Antibody Fv design against human papillomavirus 4 E6

An arginine on a strand stands out at this site on protein E6 of human papillomavirus 4, which also includes a largely hydrophobic loop and an aromatic helix face. The binder is an antibody Fv. All structures and binding outcomes here are computed, not measured.

Target sequence: MADGRPATLDDFCRRFDISFFDLRLTCIFCSHTVDLADLALFYLKKLSLVFRGNCYYACCSECLRLSALFEQENYFQCSIKAVHLEEIAQKKIKEICIRCICCLRLLDIVEKLDLLYSDETCYLIRGLWRGYCRNCIRKQ

Starting Fv: VH: QVQLQQWGAGLLKPSETLSLTCAVYGGSIIIHFWSWIRQPPGKGLEWIGEINHGGSTNYNPSLKSRVTMSVDTSKNQFSLKVSSVTAADTAVYFCAREEYLGTYLGVWGKGTTVTVSS VL: QSVLTQPPSASGTPGQRVSISCSGSSSSVSFPNVWWYQQLPGTAPKLLIFDINKRPSGVPDRFSGSKSGTSASLAISGLRSEDEADYYCAANDENSNTTVFGTGTKVTVL

Structure prediction before any mutation:
């Protein structure tokens, strides 16, 4: 990654002196303008901007869901029960980054603890851990 | 594994329109850019253009005035048209998939030979 | 218009190391990412190296890539007869947002 390029919406706004509410970013996958609601979700999920052809791209929520499914289907590595995750990762659960398998939202500490105490499965996909968030758990 | 199958008319007369289609098997046309590349006999590779499932295109500037690409998501296919062909358009034409979140072409069709007669 | 220049040919005997250079113009072609293709006679190109030095699954580790400034290099160590092919580098031309292929190098195994 080239130095000086912003990776987050926050950095992008700061470096180019643009208000978040004035952002006009295109989805990397469908090429439509990402509306403000989806940009806010992109920000809250702490997702990284994609730099392609001298332009910065975000991702709309629909394409993000499709990309999560694609990664699950094509980059699945293994699954384990959450109770074993701390031993394998050599970290405490609060220090382990886990994204939702369906929507890629970062799991909060309560959701991570629910995985542990409910005997849930965690999935290693593209080198990162996934589990169901509270919004997607009923879709199992 | 993803496979690309391509087809189209292989022999054309000057001024006709070249039309090729590429079908995607073992994967979806969604979330990728899809490219056409050609290789004249005994020559190197020339990138023609790319398209995503939303219909956004980016073409080689030297060919842009004659090139049209399209995508049919319901058939999992994308297509190339090159208008007003000449002998200079004689080449093997390849379709290819751009890899996820990359700019490189990881999956290629087997190629279709197109000959433009004199 | 951007050009990626490669030597037209390279050769070696079995077991030797062969290197292929790929040089771009310094003005409009930035090489944050360079990739390499192998094209065996009568076949479609096959991705050999992406993102400068990464190998796809199934590509032997005797193929390696590197980059320095506006120049990239593909190295084939332990050369084998099946490595006889045409090799192309590729990159993005940032000004036109297009894919540019190198001029190609024919590798001959003696």
């Amino acid at each position: 990654m080239a130095d000086g390029r912003p990776a987050t919406l926050d950095d992008f706004c700061r470096r180019f002196d643009i208000s978040f509410f004035d952002l006009r970013l295109t989805c990397i996958f469908c090429s439509h303008t990402v509306d403000l609601a989806d940009l806010a979700l992109f920000y809250l999920k702490k997702l990284s901007l994609v730099f392609r052809g001298n332009c910065y791209y975000a991702c709309c929520s629909e394409c993000l869901r499709l990309s999560a499914l694609f990664e699950q289907e094509n980059y699945f590595q293994c699954s384990i029960k959450a109770v074993h995750l701390e031993e394998i990762a050599q970290k405490k659960i609060k220090e382990i980054c886990i994204r939702c398998i369906c929507c890629l939202r970062l799991l909060d500490i309560v959701e991570k603890l629910d995985l542990l105490y409910s005997d849930e499965t965690c999935y290693l996909i593209r080198g990162l851990w996934r589990g169901y968030c509270r919004n997607c758990i009923r879709k199992q | 594994q993803v496979q690309l199958q391509q087809w189209g008319a292989g022999l054309l007369k000057p001024s006709e329109t070249l039309s090729l289609t590429c079908a995607v098997y073992g994967g979806s046309i969604i979330i990728h850019f899809w490219s056409w590349i050609r290789q004249p006999p005994g020559k190197g590779l020339e990138w023609i253009g790319e398209i995503n499932h939303g219909g956004s295109t980016n073409y080689n500037p030297s060919l842009k005035s004659r090139v049209t690409m399209s995508v049919d998501t319901s058939k999992n296919q994308f297509s190339l048209k090159v208008s007003s062909v000449t002998a200079a358009d004689t080449a093997v034409y390849f379709c290819a998939r751009e890899e996820y979140l990359g700019t490189y072409l990881g999956v290629w069709g087997k190629g279709t030979t197109v000959t433009v007669s004199s | 218009q951007s050009v990626l220049t490669q030597p037209p040919s390279a050769s070696g005997t079995p077991g030797q190391r062969v290197s292929i250079s790929c040089s771009g113009s310094s003005s409009s072609v930035s090489f944050p990412n360079v990739w390499w293709y192998q094209q065996l006679p009568g076949t479609a190109p096959k991705l050999l190296i992406f993102d400068i030095n990464k190998r796809p699954s199934g590509v032997p580790d005797r193929f390696s890539g590197s980059k320095s400034g506006t120049s990239a290099s593909l190295a084939i160590s332990g050369l084998r007869s099946e490595d006889e092919a045409d090799y192309y580098c590729a990159a993005n031309d940032e000004n036109s947002n297009t894919t540019v292929f190198g001029t190609g190098t024919k590798v001959t195994v003696l």

Binder residues and changes are marked HC (heavy chain) or LC (light chain), and unmarked residues belong to the target. Numbering is sequential along each chain. The arginine is R52, the loop includes I28 to S31, and the helix face includes L66, S67, F70, E71 and Y75. Each candidate is made from, and compared with, the parent sequence, meaning the best design so far.

1. The first candidate is HC H53R+T103Y+G106A + LC E94D. In the parent, HC H53 rests on F29 and C30, HC T103 grazes R52, HC G106 has no lasting contact, and LC E94 forms a salt bridge with R5. Against the parent sequence, the variant loses on predicted affinity. HC Y103 lies against R52 and hydrogen-bonds to the F51 backbone, but HC R53 keeps only C30, and LC D94 sits near the like-charged D3. In this combination, those costs may outweigh the gain.

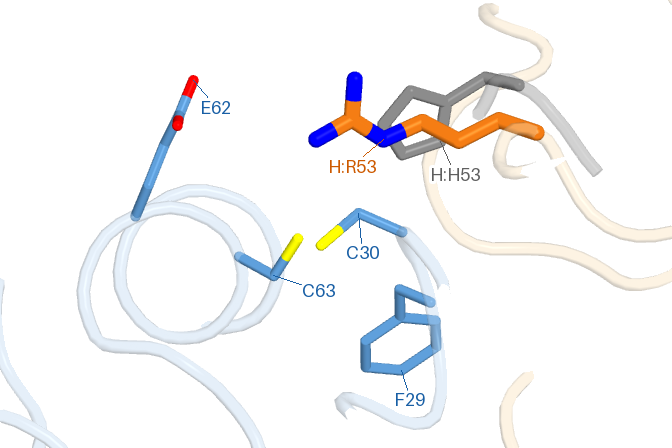
HC H53R with F29, C30, E62 and C63, showing the old side chain in gray, the new in orange and target residues in blue. In every panel, a dashed line is a polar contact in that particular model; the text follows the consensus of the predictions, so the two can differ.

2. HC N52F+G54W+S56E+T103M replaces an asparagine that hydrogen-bonds to S31 and the F29 backbone, along with residues that brush C30, S31 and R52, respectively. In this binder, the set reduces computed binding. HC W54 reaches I28, S31 and Y57, and HC M103 meets R52, but the pose shifts and HC Y100 loses its hydrogen bond to E71. Phenylalanine cannot reproduce the asparagine's side-chain bonds, which may contribute.

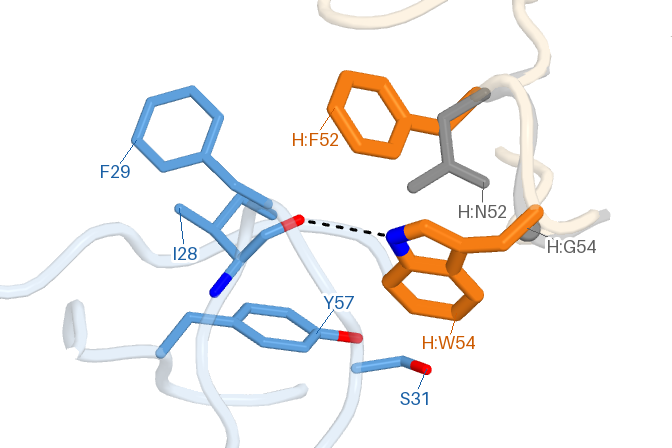
HC G54W+N52F with I28, F29, S31 and Y57, the parent overlaid on the new pose.

3. HC I31K+H32V+H53E + LC N97S alters HC I31, which nestles against F29, L66, S67 and F70. HC H32 meets F70, HC H53 meets F29 and C30, and LC N97 meets G53. Should these changes be adopted, the target is expected to be held far more weakly. No reliable bound arrangement emerges. Placing charges against a largely nonpolar surface is a plausible cause, though no change is isolated.

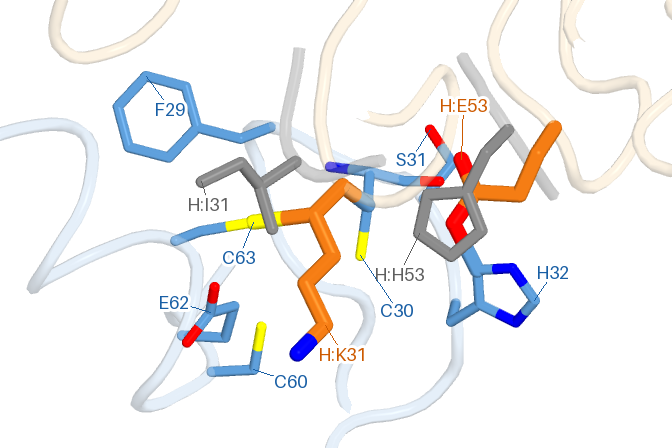
HC I31K+H53E with target residues including F29, C30, E62 and C63, the parent overlaid on the new pose.

4. HC E98Y+Y100R + LC E94T replaces the glutamates paired with R52 (HC E98) and R5 (LC E94). It also replaces HC Y100, which contacts F29, S67, F70, Y75 and R126 and hydrogen-bonds to E71. This variant is one to drop, as it is predicted to bind far worse. Its position on the target is uncertain. Removing the acids while bringing a positive charge toward R126 probably suits these arginines poorly.

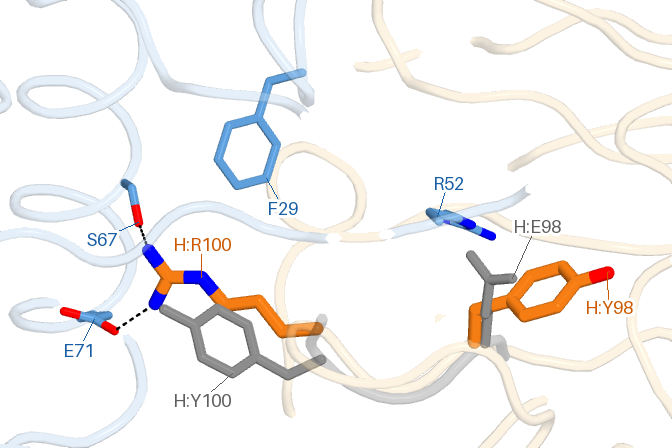
HC Y100R+E98Y with F29, R52, S67 and E71, the parent overlaid on the new pose.

5. HC R97I changes a residue at the base of CDR-H3 that has no steady contact with E6. If it is engineered into this binder, the target is predicted to find it a far looser partner. The Fv cannot be placed with confidence, and direct contacts do not explain the loss. The arginine may support the shape of CDR-H3.

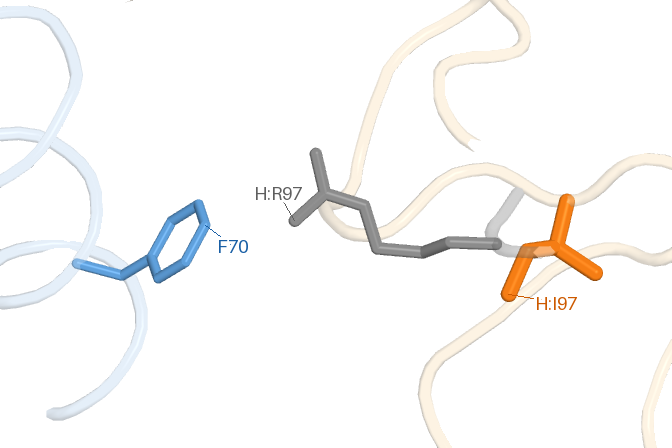
HC R97I with F70.

6. HC T103Y+G106A + LC E94D+N97G repeats candidate 1 with LC N97G in place of HC H53R. In the parent, HC T103 grazes R52, HC G106 stays off the target, LC E94 pairs with R5 and LC N97 rests on G53. Against the parent sequence, this variant wins on predicted affinity and becomes the new parent. HC Y103 again lies against R52 and bonds to the F51 backbone, while LC D94 and LC G97 touch the target only lightly. The tyrosine is a likely contributor, since aromatic rings sit well against arginine, but candidate 1 shows that the accompanying changes matter.

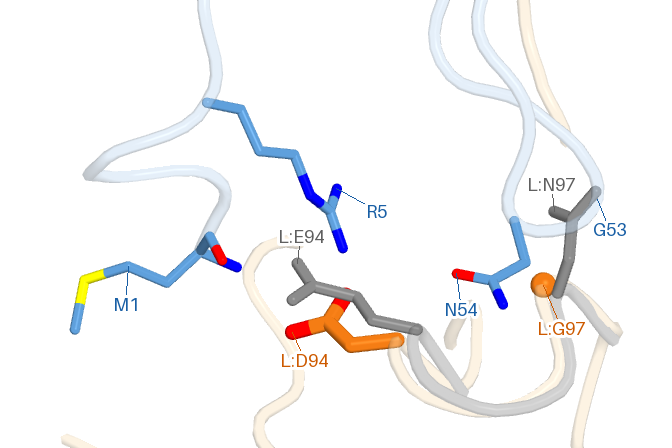
LC E94D+N97G with M1, R5, G53 and N54, the parent overlaid on the new pose.

7. HC G102E puts an acid in place of a CDR-H3 glycine that just reaches R52. In this binder, the change boosts modelled binding and is carried forward. The glutamate also only grazes R52, so contacts do not account for the gain. Longer-range attraction to the arginine or a less flexible loop could be responsible.

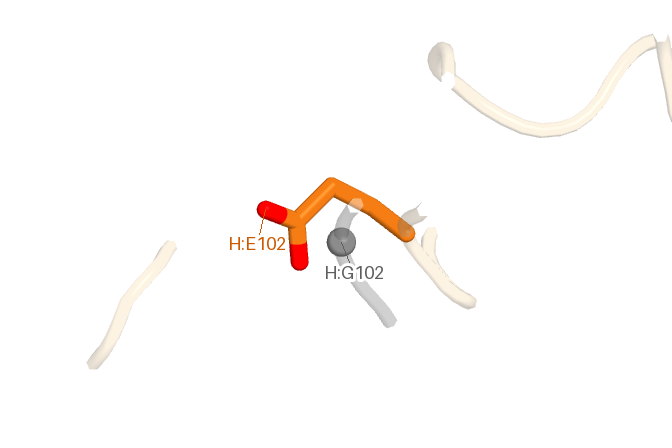
HC G102E, with no target residue near enough to draw.

8. LC N95S shortens a CDR-L3 residue with no lasting target contact. Should it be adopted, the target is expected to be held about equally tightly, so the parent stands. The serine brushes R5, F51 and N54, and the LC D94 backbone bonds to R5. Meanwhile HC Y100 leaves S67 and HC L101 leaves F29, so the small shifts may cancel.

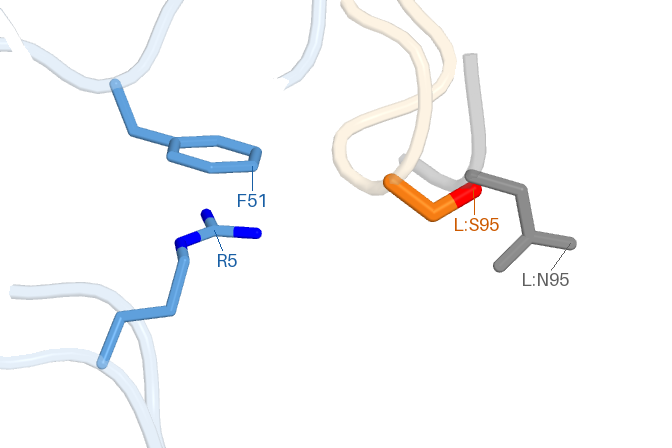
LC N95S with R5 and F51, the parent overlaid on the new pose.

9. HC F33E+Y100W+L101M+Y103D spans the site. HC F33 and HC Y103 both lie against R52, the former also meeting I28, while HC Y100 contacts the helix face and R126, and HC L101 touches F29. The variant is dropped, with far worse computed binding. HC D103 forms a salt bridge with R52, but HC E50 loses its own and HC E33 makes no steady contact. HC W100 still covers the helix but lacks the hydrogen bond to E71. Extra acids appear to be a poor exchange for the rings around R52, although the tryptophan may share the blame.

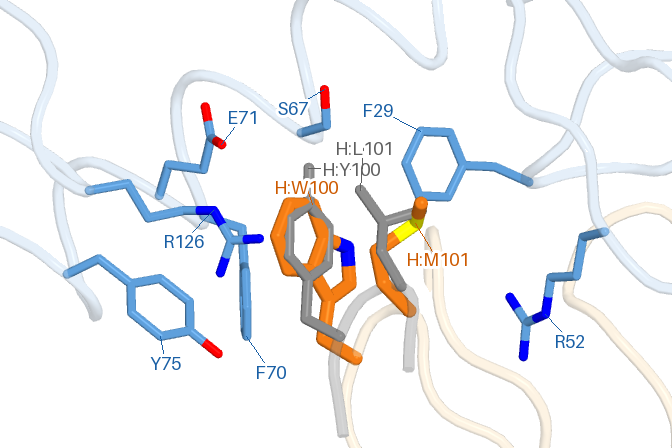
HC Y100W+L101M with F29, R52, S67, F70, E71, Y75 and R126.

10. HC H32L+F33E+G54W+Y100N changes residues that touch, in order, F70, the I28 and R52 pair, F29 and C30 (lightly), and the helix face with R126. With this set built in, the target is expected to find the Fv a much looser partner. No dependable pose results. Losing the rings of HC F33 and HC Y100 together probably removes support from both sides of the site.

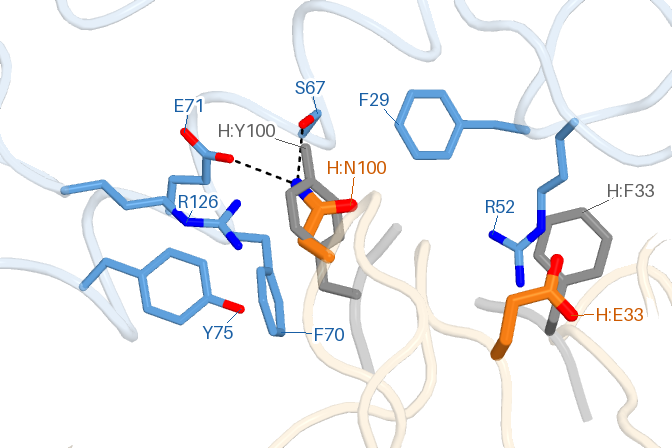
HC Y100N+F33E with F29, R52, S67, F70, E71, Y75 and R126.

11. HC S56L enlarges a CDR-H2 serine that skims S31. Against the parent sequence, the variant roughly ties on predicted affinity and is not kept. The leucine reaches Y57 and its backbone bonds to S31, but HC Y100 slips off S67 and HC L101 off F29. Gains at the rim seem to be offset nearer the centre.

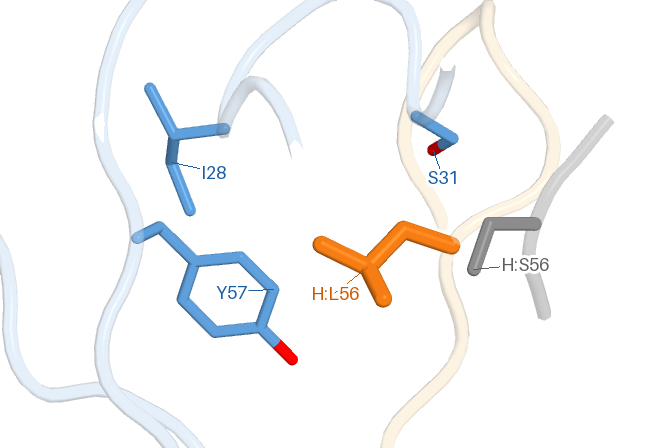
HC S56L with I28, S31 and Y57.

12. HC H32N+H53R + LC S30N comes next. HC H32 rests on F70, HC H53 lies on F29 and C30 and bonds to the F29 backbone, and LC S30 is off the interface. In this binder, the set slightly boosts predicted binding and joins the parent sequence. HC R53 covers both F29 and C30, unlike in candidate 1, though without the backbone bond. HC N32 only grazes F70, LC N30 stays clear, and HC I30 gains L66. The added nonpolar contact may help, but no single change can be credited.

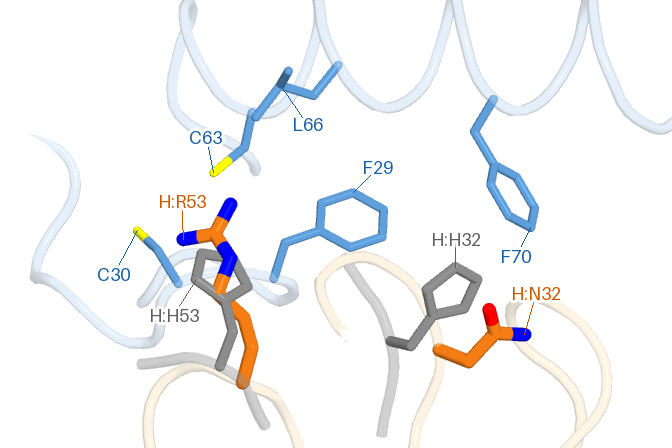
HC H53R+H32N with F29, C30, C63, L66 and F70.

13. HC S28T + LC S28K+N95S+S96T alters peripheral residues, of which only LC N95 reaches the target, faintly, at N54. Should the set be adopted, the modelled grip on the target will be about the same, and the parent is retained. HC T28 brushes F70 and the new LC residues make no steady contact, so they probably sit too far out to matter much.

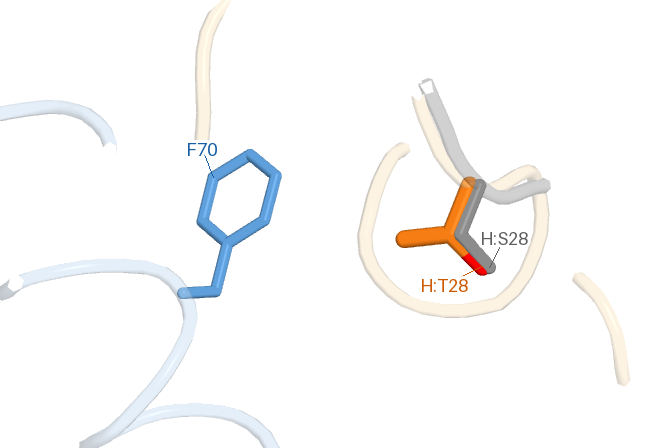
HC S28T with F70.

14. HC Y100V, on its own, replaces the ring that contacts F29, F70, E71, Y75 and R126 and hydrogen-bonds to E71. This variant is dropped, as it is computed to bind worse. Valine keeps F70 and Y75, and its backbone bonds to Y75 and R126, but it reaches neither F29 nor E71. Tyrosine's length and hydroxyl likely let it serve both the nonpolar and polar parts of this surface.

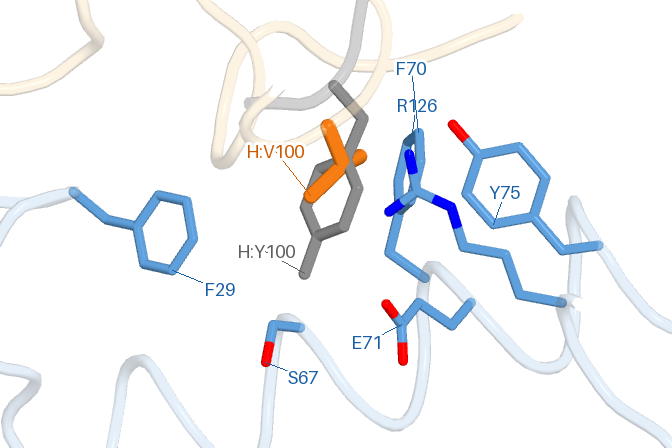
HC Y100V with F29, S67, F70, E71, Y75 and R126.

15. HC I30S+R53H+E102T + LC D94E restores two starting residues and changes two others. In the parent, HC I30 touches L66, HC R53 covers F29 and C30, the HC E102 backbone bonds to R52, and LC D94 now pairs with R5. If these changes are engineered in, the target is predicted to find the Fv a looser partner. HC H53 still holds F29 and LC E94 keeps the salt bridge, but HC S30 gives up L66 and HC T102 leaves R52. Those losses are plausible causes.

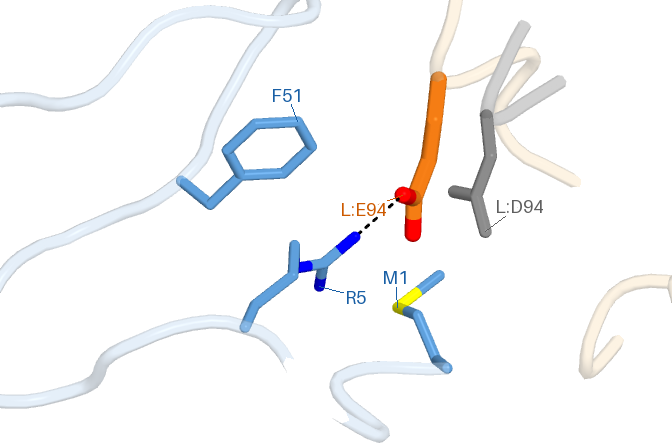
LC D94E with M1, R5 and F51.

16. HC I30L+I31V+E102G+Y103P changes the isoleucines on L66, with HC I31 also on F29, S67 and F70, and the CDR-H3 pair that contacts R52. Against the parent sequence, the variant loses on computed affinity. HC L30 and HC V31 keep the same partners, but HC G102 disengages, HC P103 hardly reaches R52, and HC Y100 loses F70 and E71. Adjacent glycine and proline may reshape CDR-H3.

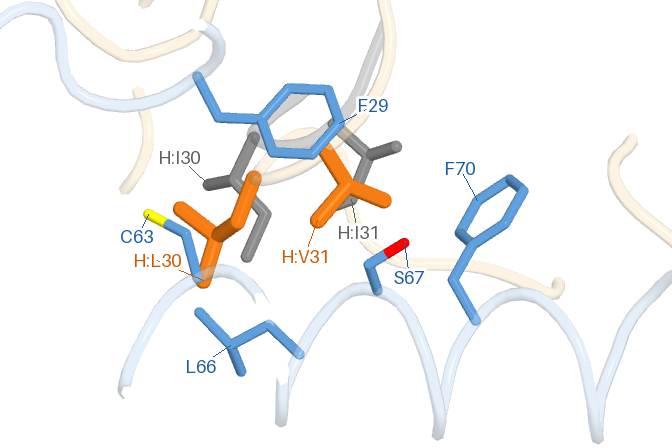
HC I31V+I30L with F29, C63, L66, S67 and F70.

17. HC E50R reverses the charge of a CDR-H2 residue that forms a salt bridge with R52. In this binder, the change reduces predicted binding. The new arginine sits close to R52, and HC S56 loses a hydrogen bond to S31. Repulsion in place of attraction is the likely reason.

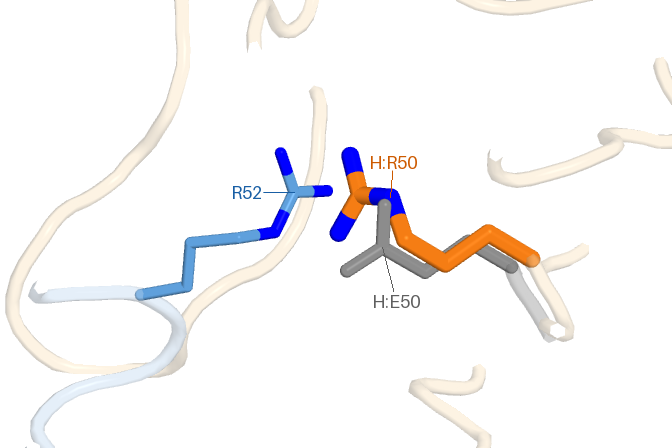
HC E50R with R52.

18. HC E50W+R53V+G54L+Y100Q replaces the same acid beside R52, the arginine on F29 and C30, a glycine skimming that loop, and the tyrosine on the helix face. Should it be adopted, the target is expected to be held far more weakly. There is no trustworthy pose to inspect, but candidates 14 and 17 suggest that losing HC Y100 and HC E50 contributes.

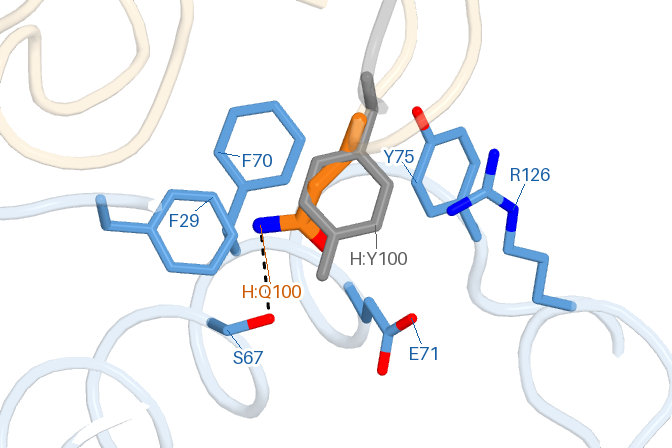
HC Y100Q with F29, S67, F70, E71, Y75 and R126.

The best design overall is candidate 12, which is predicted to bind far better than the start and has a confidently modelled interface. It carries HC H32N+H53R+G102E+T103Y+G106A + LC S30N+E94D+N97G.

Final Fv: VH: QVQLQQWGAGLLKPSETLSLTCAVYGGSIIINFWSWIRQPPGKGLEWIGEINRGGSTNYNPSLKSRVTMSVDTSKNQFSLKVSSVTAADTAVYFCAREEYLEYYLAVWGKGTTVTVSS VL: QSVLTQPPSASGTPGQRVSISCSGSSSSVNFPNVWWYQQLPGTAPKLLIFDINKRPSGVPDRFSGSKSGTSASLAISGLRSEDEADYYCAANDDNSGTTVFGTGTKVTVL

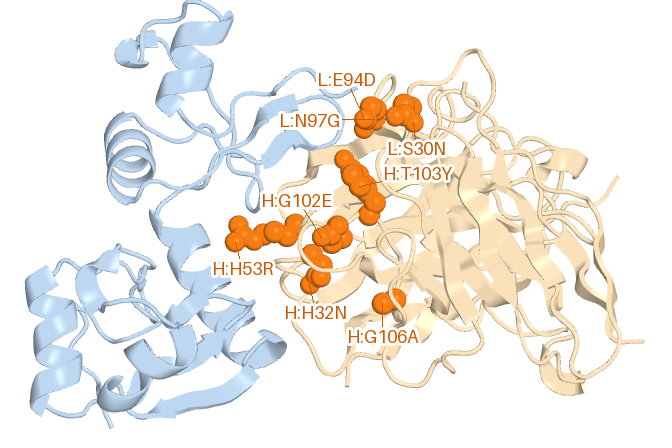
The whole final complex, with the target in pale blue, the binder in pale orange and side chains that differ from the start as orange spheres.

The predictions favor a binder that surrounds R52 with both acids and aromatic rings. HC E50 and HC E98 supply salt bridges, HC F33 and HC Y103 lie against the arginine, and glutamate is preferred to glycine at HC 102. On the helix face they favor tyrosine at HC 100, spanning F29, F70, Y75 and R126 while bonding to E71, together with aliphatic side chains at HC 30 and HC 31 against L66. The target loop is met by the small hydrogen-bonding residues HC N52 and HC S56, with HC R53 and HC L101 over F29. The light chain contributes mainly an acid at LC 94 facing R5.

The predictions disfavor a positive charge at HC 50, a short side chain such as valine at HC 100, and isoleucine in place of HC R97, even though that residue has no steady target contact. On less direct evidence, from combined changes, they also disfavor charge at HC 31 and trading the rings around R52 for acids. Small changes at the rim make little predicted difference.